Mutating a minibinder against a Shimia sulfotransferase family protein

The target is a sulfotransferase family protein from Shimia, or possibly one domain of it: MYSHTIAFRDDETLRTGKQRTLMIYGVNRGGTTAVAGGIRRMGVFLGDDMEGNLEDKCFRFKHGLDAIRGTVAQRNADYDVWGWKHPHPHQYIDDILPELRNPRLILVTRDMTANTLGVSSWDQEALGKGVGLYMGQTRKNVDLMWNAKCPVMLVSYEKLVLKPEAVLKELAHFCGLNPKKALVSHAAEFIKPGAYQPEEAKALTFSEYCRHRGSLIKRRFFKR

The starting binder is: MNEEDKEIAREESDALIRKTKNPKAKKVLKEFKKQSLENKDMTLEEVRALLRIIRFQFPYIQQ

Folding the sequences together gives this model.
Amino acid sequence: MYSHTIAFRDDETLRTGKQRTLMIYGVNRGGTTAVAGGIRRMGVFLGDDMEGNLEDKCFRFKHGLDAIRGTVAQRNADYDVWGWKHPHPHQYIDDILPELRNPRLILVTRDMTANTLGVSSWDQEALGKGVGLYMGQTRKNVDLMWNAKCPVMLVSYEKLVLKPEAVLKELAHFCGLNPKKALVSHAAEFIKPGAYQPEEAKALTFSEYCRHRGSLIKRRFFKR
Amino acid sequence: MNEEDKEIAREESDALIRKTKNPKAKKVLKEFKKQSLENKDMTLEEVRALLRIIRFQFPYIQQ
């Protein structure tokens, strides 16, 4: 099923399990906002108190582990399927992974050249710093991928931009979602070449908003 | 890395550099190679993992 992405430890039974938690991470300026925007538009609750880049404020490490655990417990109580986006979850993720139900990780990658340099290749100092940052962040991301021992999907930002509908369909499949083609096509419209705008990532259509509210209302009504 | 592992890492990085047509991407890969070999905490398995991530991007962008 995955021709543009790579999935590790993907298990069909777990993929469609009633309860799933999605965590989106990756290098700085690596396209995690674009992936989060697509998943959110396909019906996954990713928080309601977010930065414009779709980072969930509730998962800021400055709140401390107890607060983050409280958020996990509340989300588990309120939603069967939920997630969050945080490029660098490394300070807390090992401690909270056991409290997630059926976790699935989405590691967003970006071309090293594009990520490290957007300007001049002549400046050796900027090149060295950029490559060093990319290597350091990617080492941590890969380490999490192996140590989490749960399903992980590897997504390329460049492939997402070039073939947004195809990559979003594979993301939906990995996340256990079955969106209609029209919803995938609509979500793909917010995946643009070049600069991805935070405000566009945050905005939901009325239809997308109703999917979130419908899920929340159903859970609270039947799971009291 | 020990010297045997450094030689393997060097060769695997060089193989990717040889396949890369874009001059800017080549320069970035050469810097990656340099830093990976100079980093005393880097292991061969980590270099290989990073190279797999990099190659994941390459088949349609760099060719």

All structures and outcomes here are computed predictions, and no affinity has been measured.

Trial 1. The starting binder is the first template, the design against which mutations are judged. Its Gln35, in helix 2, hydrogen-bonds to the backbone of target Gly128 and Gly132 and rests on Val131 and Met135. Its Glu46, in helix 3, forms a salt bridge with target Arg139. What do Gln35Glu and Glu46Arg do together? Result: The pair is predicted to impair binding severely and is discarded. No reliable complex emerges. Glutamate lacks the amide's hydrogen-bond donor, and arginine would face a like charge, so either could be responsible.

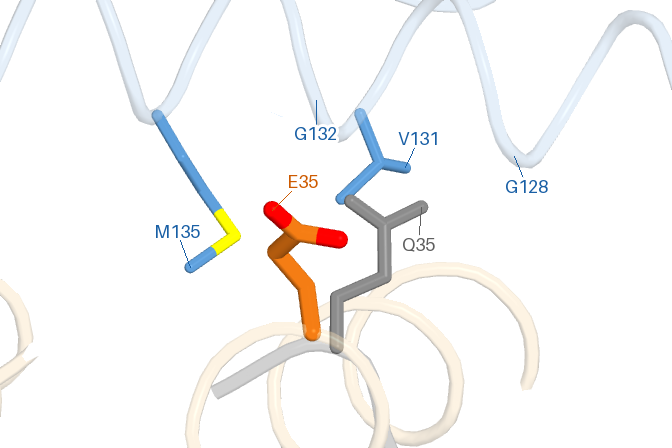
Gln35Glu is shown with target Gly128, Val131, Gly132 and Met135, with the old side chain gray, the new one orange and target residues blue. Only one of the repeated predictions is pictured each time, with dashes for its possible hydrogen bonds; some don't hold up in repeat predictions, and the text doesn't count them.

Trial 2. Binder Gln57, in helix 3, hydrogen-bonds to target Thr109 and Ser156 and lies against Arg110 and Asp111. How does Gln57Ala fare? Result: It is predicted to improve binding and becomes the template. Ala57 touches Thr109 and Arg110, and the binder shifts: its Ala25 reaches target Thr113, while its Tyr60 leaves target Lys159 and Leu162. A smaller side chain probably allows a fit worth more than the lost hydrogen bonds.

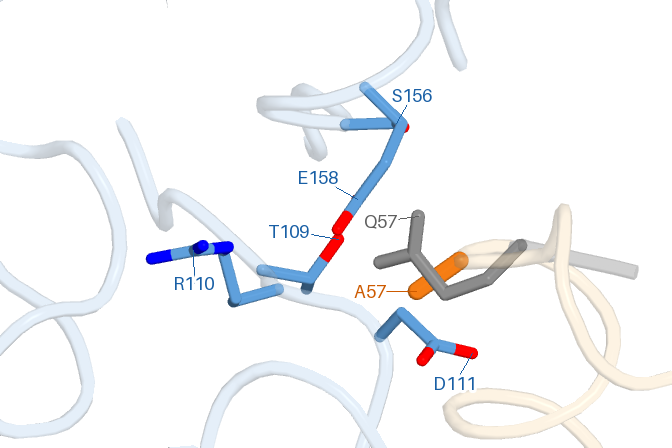
Gln57Ala is shown with target Thr109, Arg110, Asp111, Ser156 and Glu158.

Trial 3. In binder helix 2, Lys24 grazes target Thr113 and Leu117, and Ala25 sits against Thr113. What follows from Lys24Asp with Ala25Asn? Result: Together they are predicted to impair binding greatly, leaving the binder's placement uncertain, and the template stays. The charge reversal, the larger polar group beside Thr113, or both could be the cause.

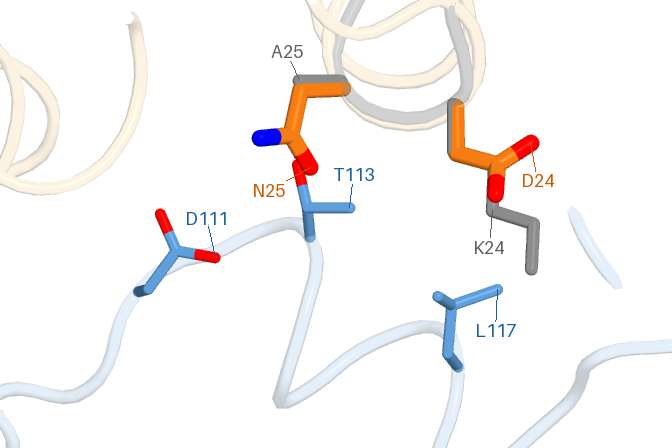
Lys24Asp and Ala25Asn are overlaid on the template's pose near target Asp111, Thr113 and Leu117.

Trial 4. Binder Glu46 pairs with target Arg139 but also lies near the negatively charged target Asp143. What is the effect of Glu46Asp? Result: Predicted binding is essentially unchanged, and the mutation is not kept. Asp46 preserves the salt bridge, and the backbone of binder Asp41 gains a hydrogen bond to Arg139. Either acid seems able to reach the arginine.

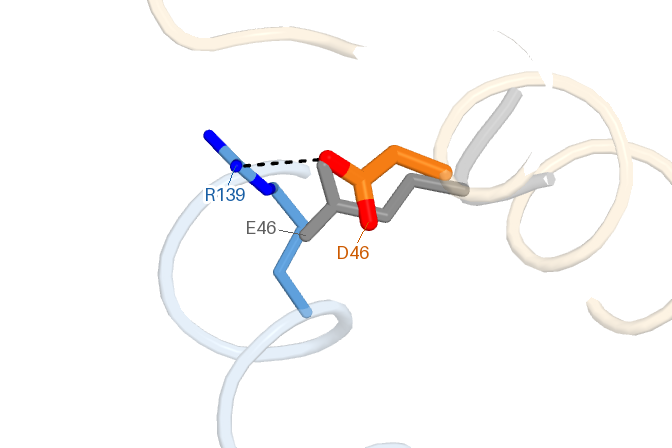
Glu46Asp is shown with target Arg139.

Trial 5. Binder Ala25 presents its methyl group to target Thr113. What does Ala25Asn do alone? Result: This mutation is predicted to impair binding sharply and is dropped. No dependable pose is found, perhaps because a polar amide fits poorly into a close contact. It is enough to account for trial 3, so the effect of Lys24Asp remains unknown.

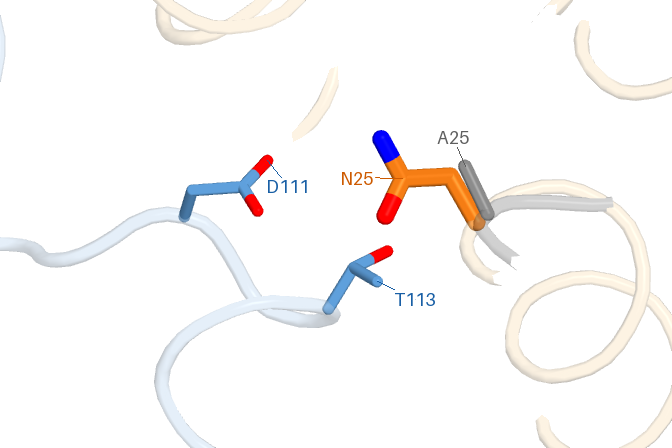
Ala25Asn is overlaid on the template's pose near target Asp111 and Thr113.

Trial 6. Leu29, in binder helix 2, leans on target Met112. How does Leu29Val compare? Result: Valine is predicted to impair binding, so leucine stays. Val29 only brushes Met112. It is still hydrophobic but probably too short to pack well against the methionine.

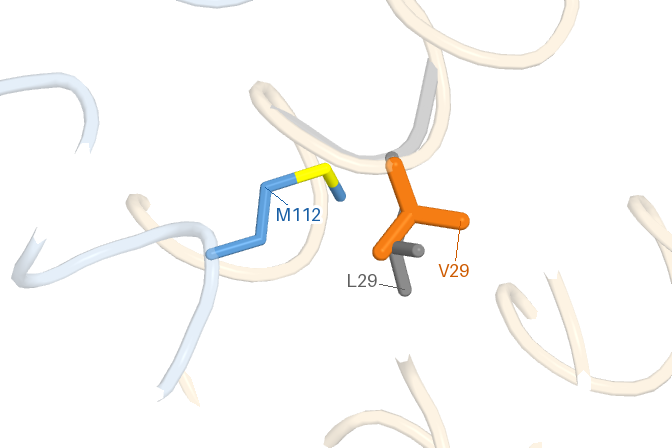
Leu29Val is shown with target Met112.

Trial 7. Binder Glu46 pairs with target Arg139, while Phe56, also in helix 3, lies on target strand residues Ile6, Leu154, Val155 and Ser156. What happens with Glu46Leu and Phe56Tyr? Result: The combination is predicted to impair binding heavily and is set aside. It yields no trustworthy complex. Leucine cannot form the salt bridge, and tyrosine brings a hydroxyl to a largely nonpolar patch, but their effects cannot be separated.

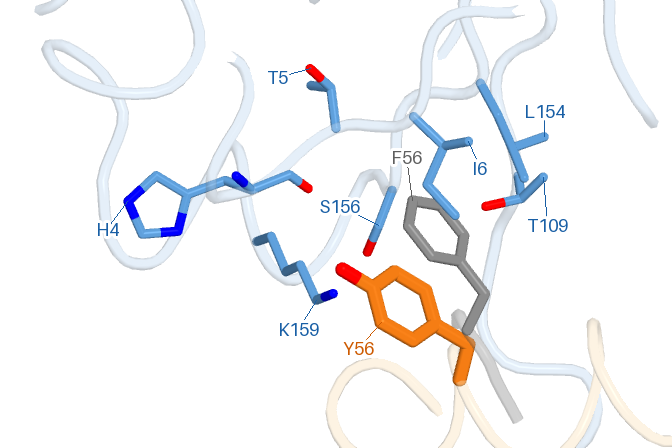
Phe56Tyr is overlaid on the template's pose near target His4, Thr5, Ile6, Thr109, Leu154, Ser156 and Lys159.

Trial 8. Lys27, in binder helix 2, rests against target Leu127. What does Lys27Met do? Result: Binding is predicted to stay about the same, and the template is retained. Met27 touches target Trp122 as well as Leu127, and binder Phe56 picks up target Thr5. Lysine's hydrocarbon stem probably supplies enough packing already, with little need for its charge.

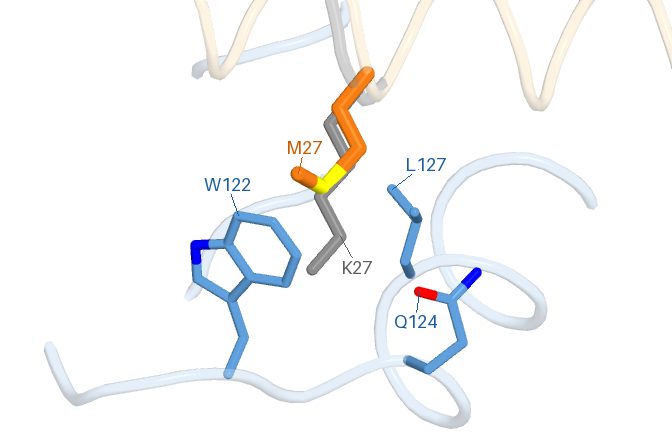
Lys27Met is shown with target Trp122, Gln124 and Leu127.

Trial 9. Binder Ala57 sits against target Thr109 and Arg110. How does Ala57Ile fare? Result: It is predicted to impair binding drastically, and alanine remains. The binder has no well-defined position. Since alanine outperforms both polar glutamine and hydrophobic isoleucine, space is probably the main constraint here.

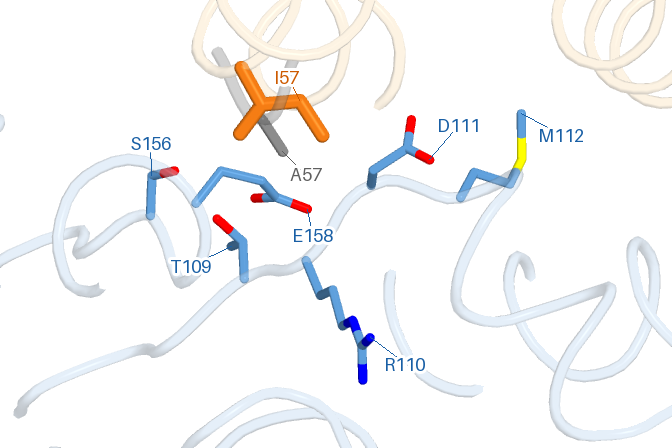
Ala57Ile is shown with target Thr109, Arg110, Asp111, Met112, Ser156 and Glu158.

Trial 10. Binder Ala25 contacts target Thr113, and binder Lys27 contacts target Leu127. What comes of Ala25Pro with Lys27Glu? Result: The pair makes little difference to predicted binding and is not adopted. Pro25 still meets Thr113, and Glu27 lies on Trp122 and Leu127. Unlike asparagine, proline is compact and nonpolar, and a helix often accepts it near its start. Position 27 again seems indifferent to charge, although the mutations could offset each other.

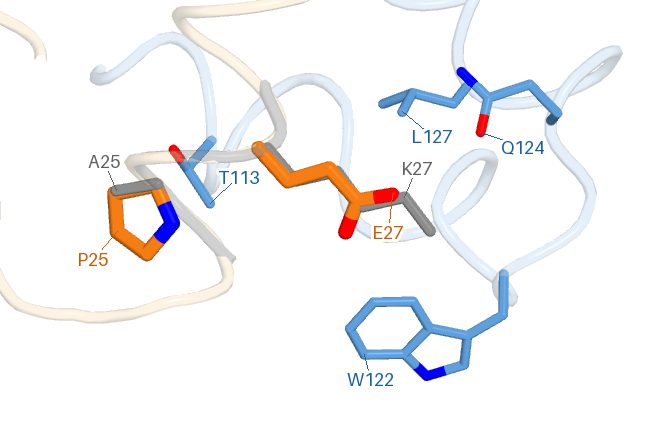
Lys27Glu and Ala25Pro are shown with target Thr113, Trp122, Gln124 and Leu127.

Trial 11. Binder Gln35 hydrogen-bonds to the backbone of target Gly128 and Gly132 and touches Met135. What is the effect of Gln35Asp? Result: Aspartate is predicted to impair binding severely and is rejected. No convincing pose remains. It is shorter than glutamine and cannot donate hydrogen bonds to backbone carbonyls. The glutamate of trial 1 also lacks a donor, which suggests that the amide matters.

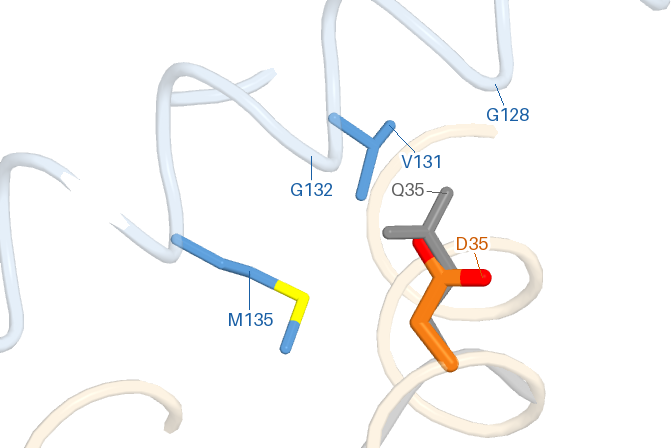
Gln35Asp is overlaid on the template's pose near target Gly128, Val131, Gly132 and Met135.

Trial 12. Glu31, in binder helix 2, hydrogen-bonds to target Gln124 and lies across Leu127, Gly128 and Val131. What does Glu31Lys do? Result: The charge reversal is predicted to impair binding greatly, so Glu31 stays. The complex cannot be modelled reliably. Lysine cannot accept a hydrogen bond as glutamate does, though the contacts alone may not explain so large a loss.

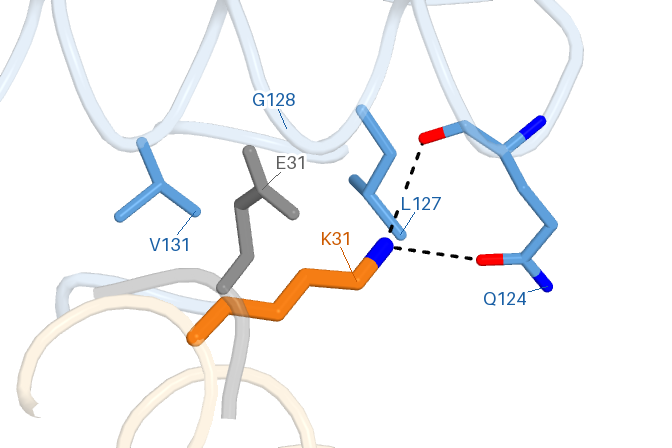
Glu31Lys is shown with target Gln124, Leu127, Gly128 and Val131.

Trial 13. The ring of Phe32, in binder helix 2, packs against target Met112 and Met135. How does Phe32Gly compare? Result: Glycine is predicted to impair binding markedly and is discarded. The binder finds no clear placement. Removing the ring probably leaves a hydrophobic gap beside the methionines, and glycine may also weaken the helix.

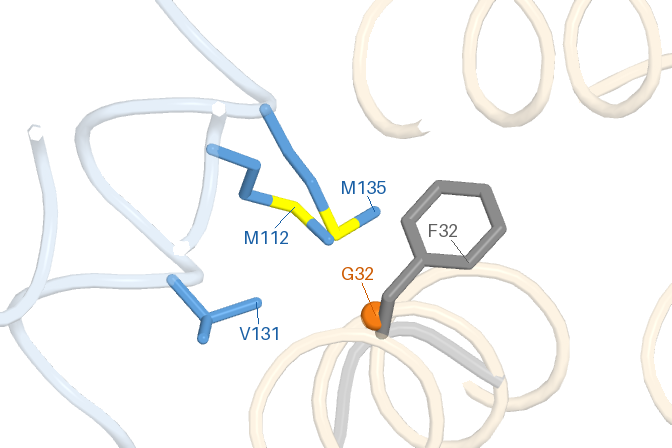
Phe32Gly is overlaid on the template's pose near target Met112, Val131 and Met135.

Trial 14. Binder Phe32 touches target Met112 and Met135, while binder Met42, in the loop after helix 2, rests on target Arg139. What follows from Phe32Glu with Met42Gln? Result: These mutations are predicted to impair binding badly, and neither is kept. No credible pose appears. A charge against the methionines is a plausible cause, consistent with trial 13, but Met42Gln may contribute too.

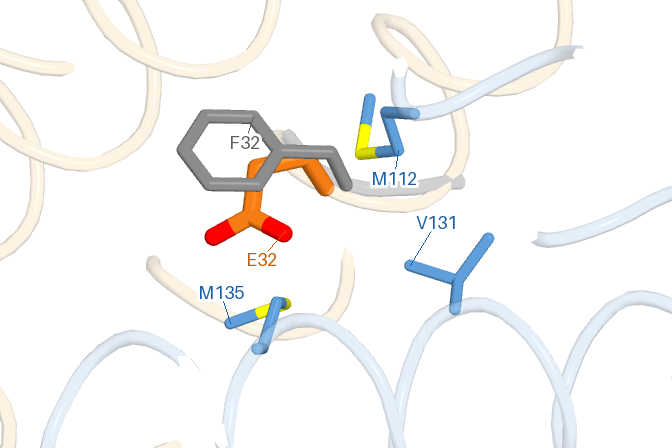
Phe32Glu is overlaid on the template's pose near target Met112, Val131 and Met135.

Trial 15. Neither Asp14, in binder helix 1, nor Asn22, in the following loop, touches the target consistently. What do Asp14Asn and Asn22Asp do together? Result: The pair is predicted to improve binding, and both enter the template. Asn14 still makes no lasting contact. Asp22 hydrogen-bonds to target Tyr196 and the backbone of Glu199, packs against these and Pro198, and uses its own backbone to bond to Glu200. Binder Lys21 also engages target Glu200, and binder Lys24 meets Tyr196, while binder Ala25 leaves Thr113. Gripping this target loop probably outweighs the repulsion between Asp22 and Glu199, although neither mutation is tested alone.

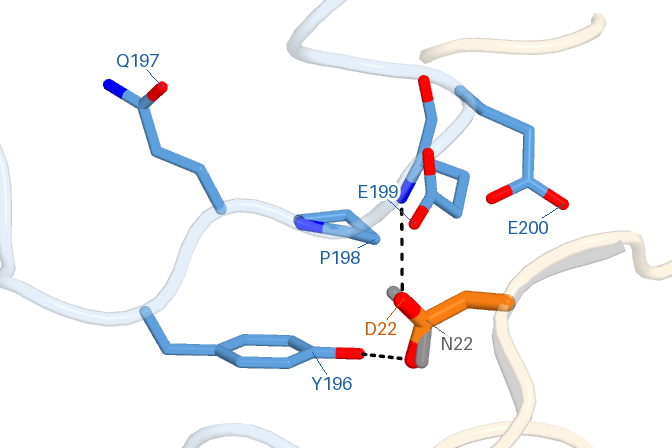
Asn22Asp is shown with target Tyr196, Gln197, Pro198, Glu199 and Glu200, with the earlier binder overlaid on the variant's pose.

Trial 16. Binder loop residue Lys21 touches target Glu200 and hydrogen-bonds to it through the backbone. Binder Phe56 covers target Ile6, Thr109, Leu154, Val155 and Ser156. How do Lys21Arg and Phe56Trp fare? Result: Predicted binding is about level, so the template stands. Arg21 keeps lysine's contacts. Trp56 extends to target Thr5 and Lys159 and hydrogen-bonds to Thr109, but binder Ala57 loses target Arg110. The site apparently has room for a larger ring, with gains and losses perhaps cancelling.

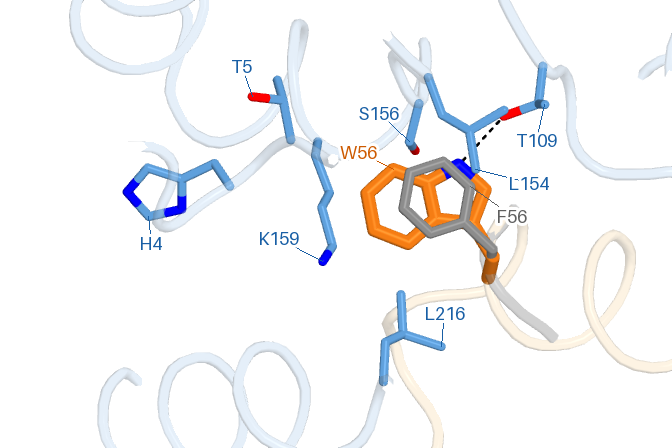
Phe56Trp is shown with target His4, Thr5, Thr109, Leu154, Ser156, Lys159 and Leu216.

Trial 17. Tyr60, in the binder's tail, now lies against target Glu158, Leu162, Pro198, Glu200 and Ala201. What is the effect of Tyr60Thr? Result: Threonine is predicted to impair binding and is not carried forward. Thr60 has no persistent target contact. Binder Lys21 also releases Glu200, and binder Asp22 loses its hydrogen bond to target Tyr196. The large ring may help hold the target loop where those residues can reach it.

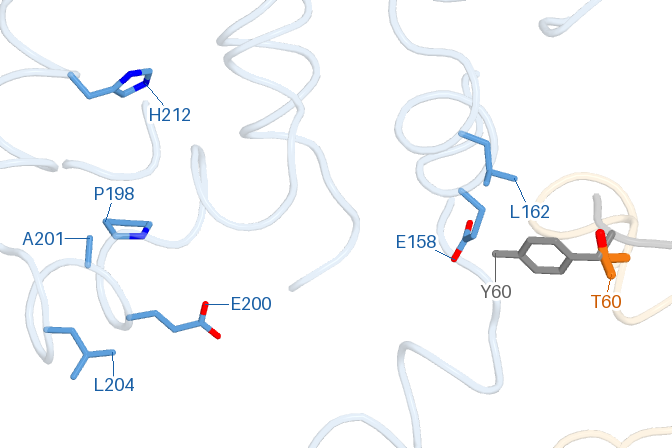
Tyr60Thr is shown with target Glu158, Leu162, Pro198, Glu200, Ala201, Leu204 and His212.

Trial 18. Ile54, in binder helix 3, packs against target Met112, while Gln62, in the binder's tail, has no regular target partner. What happens with Ile54Pro and Gln62Phe? Result: The pair is predicted to impair binding severely, and the template is unchanged. No reliable complex forms in the prediction. Proline could distort the helix and disturb the methionine contact, but a contribution from Phe62 cannot be excluded.

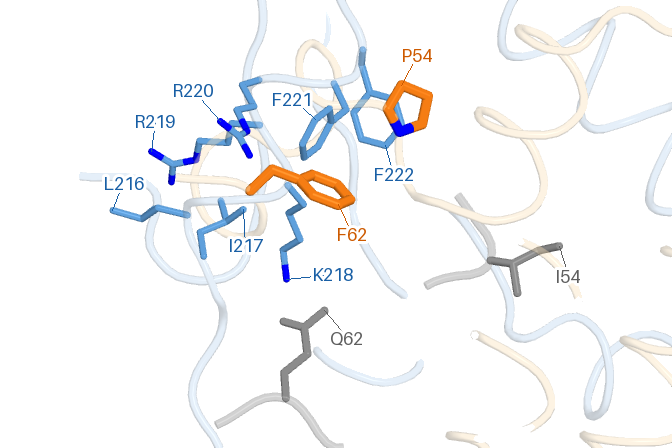
Gln62Phe and Ile54Pro are overlaid on the template's pose, with target residues Leu216 through Phe222 drawn.

The best design carries Gln57Ala, Asp14Asn and Asn22Asp. Its interface is modelled with confidence, and it is predicted to bind far better than the starting binder. Its sequence is: MNEEDKEIAREESNALIRKTKDPKAKKVLKEFKKQSLENKDMTLEEVRALLRIIRFAFPYIQQ

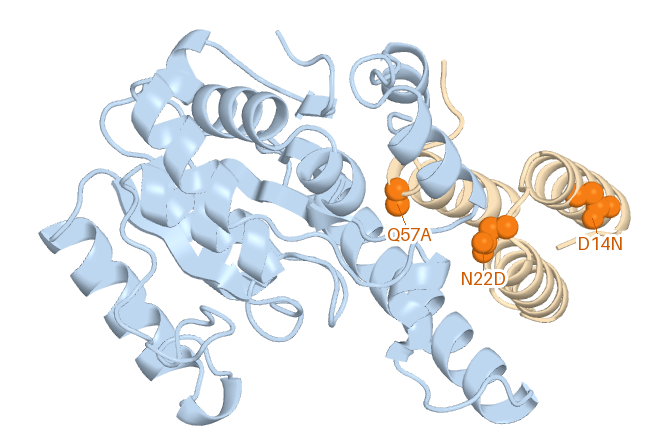
The whole final complex is shown with the target pale blue, the binder pale orange and the side chains that differ from the start as orange spheres.

Against this target, the predictions favor hydrophobic packing around target Met112 and Met135, with an aromatic ring at binder position 32 and leucine over valine at 29. Binder Val28 and Ile54 also meet Met112, though neither is tested alone. Beside this patch, the predictions favor binder Gln35 for the backbone of target Gly128 and Gly132, and binder Glu31 for target Gln124.

Along binder helix 3, either acid at 46 serves target Arg139, phenylalanine or tryptophan at 56 suits the target's strands, and 57 does best when small. The target loop from Tyr196 to Ala201 appears to reward Tyr60 and Asp22 in the binder, the latter tested only alongside Asn14. Binder position 25 accepts compact nonpolar residues, and 27 tolerates varied charge.

The predictions argue against asparagine at binder position 25, lysine at 31, loss of the ring at 32 or 60, aspartate at 35 and bulk at 57. Losing the acid at 46 and placing proline at 54 also look risky, although that evidence comes only from paired mutations.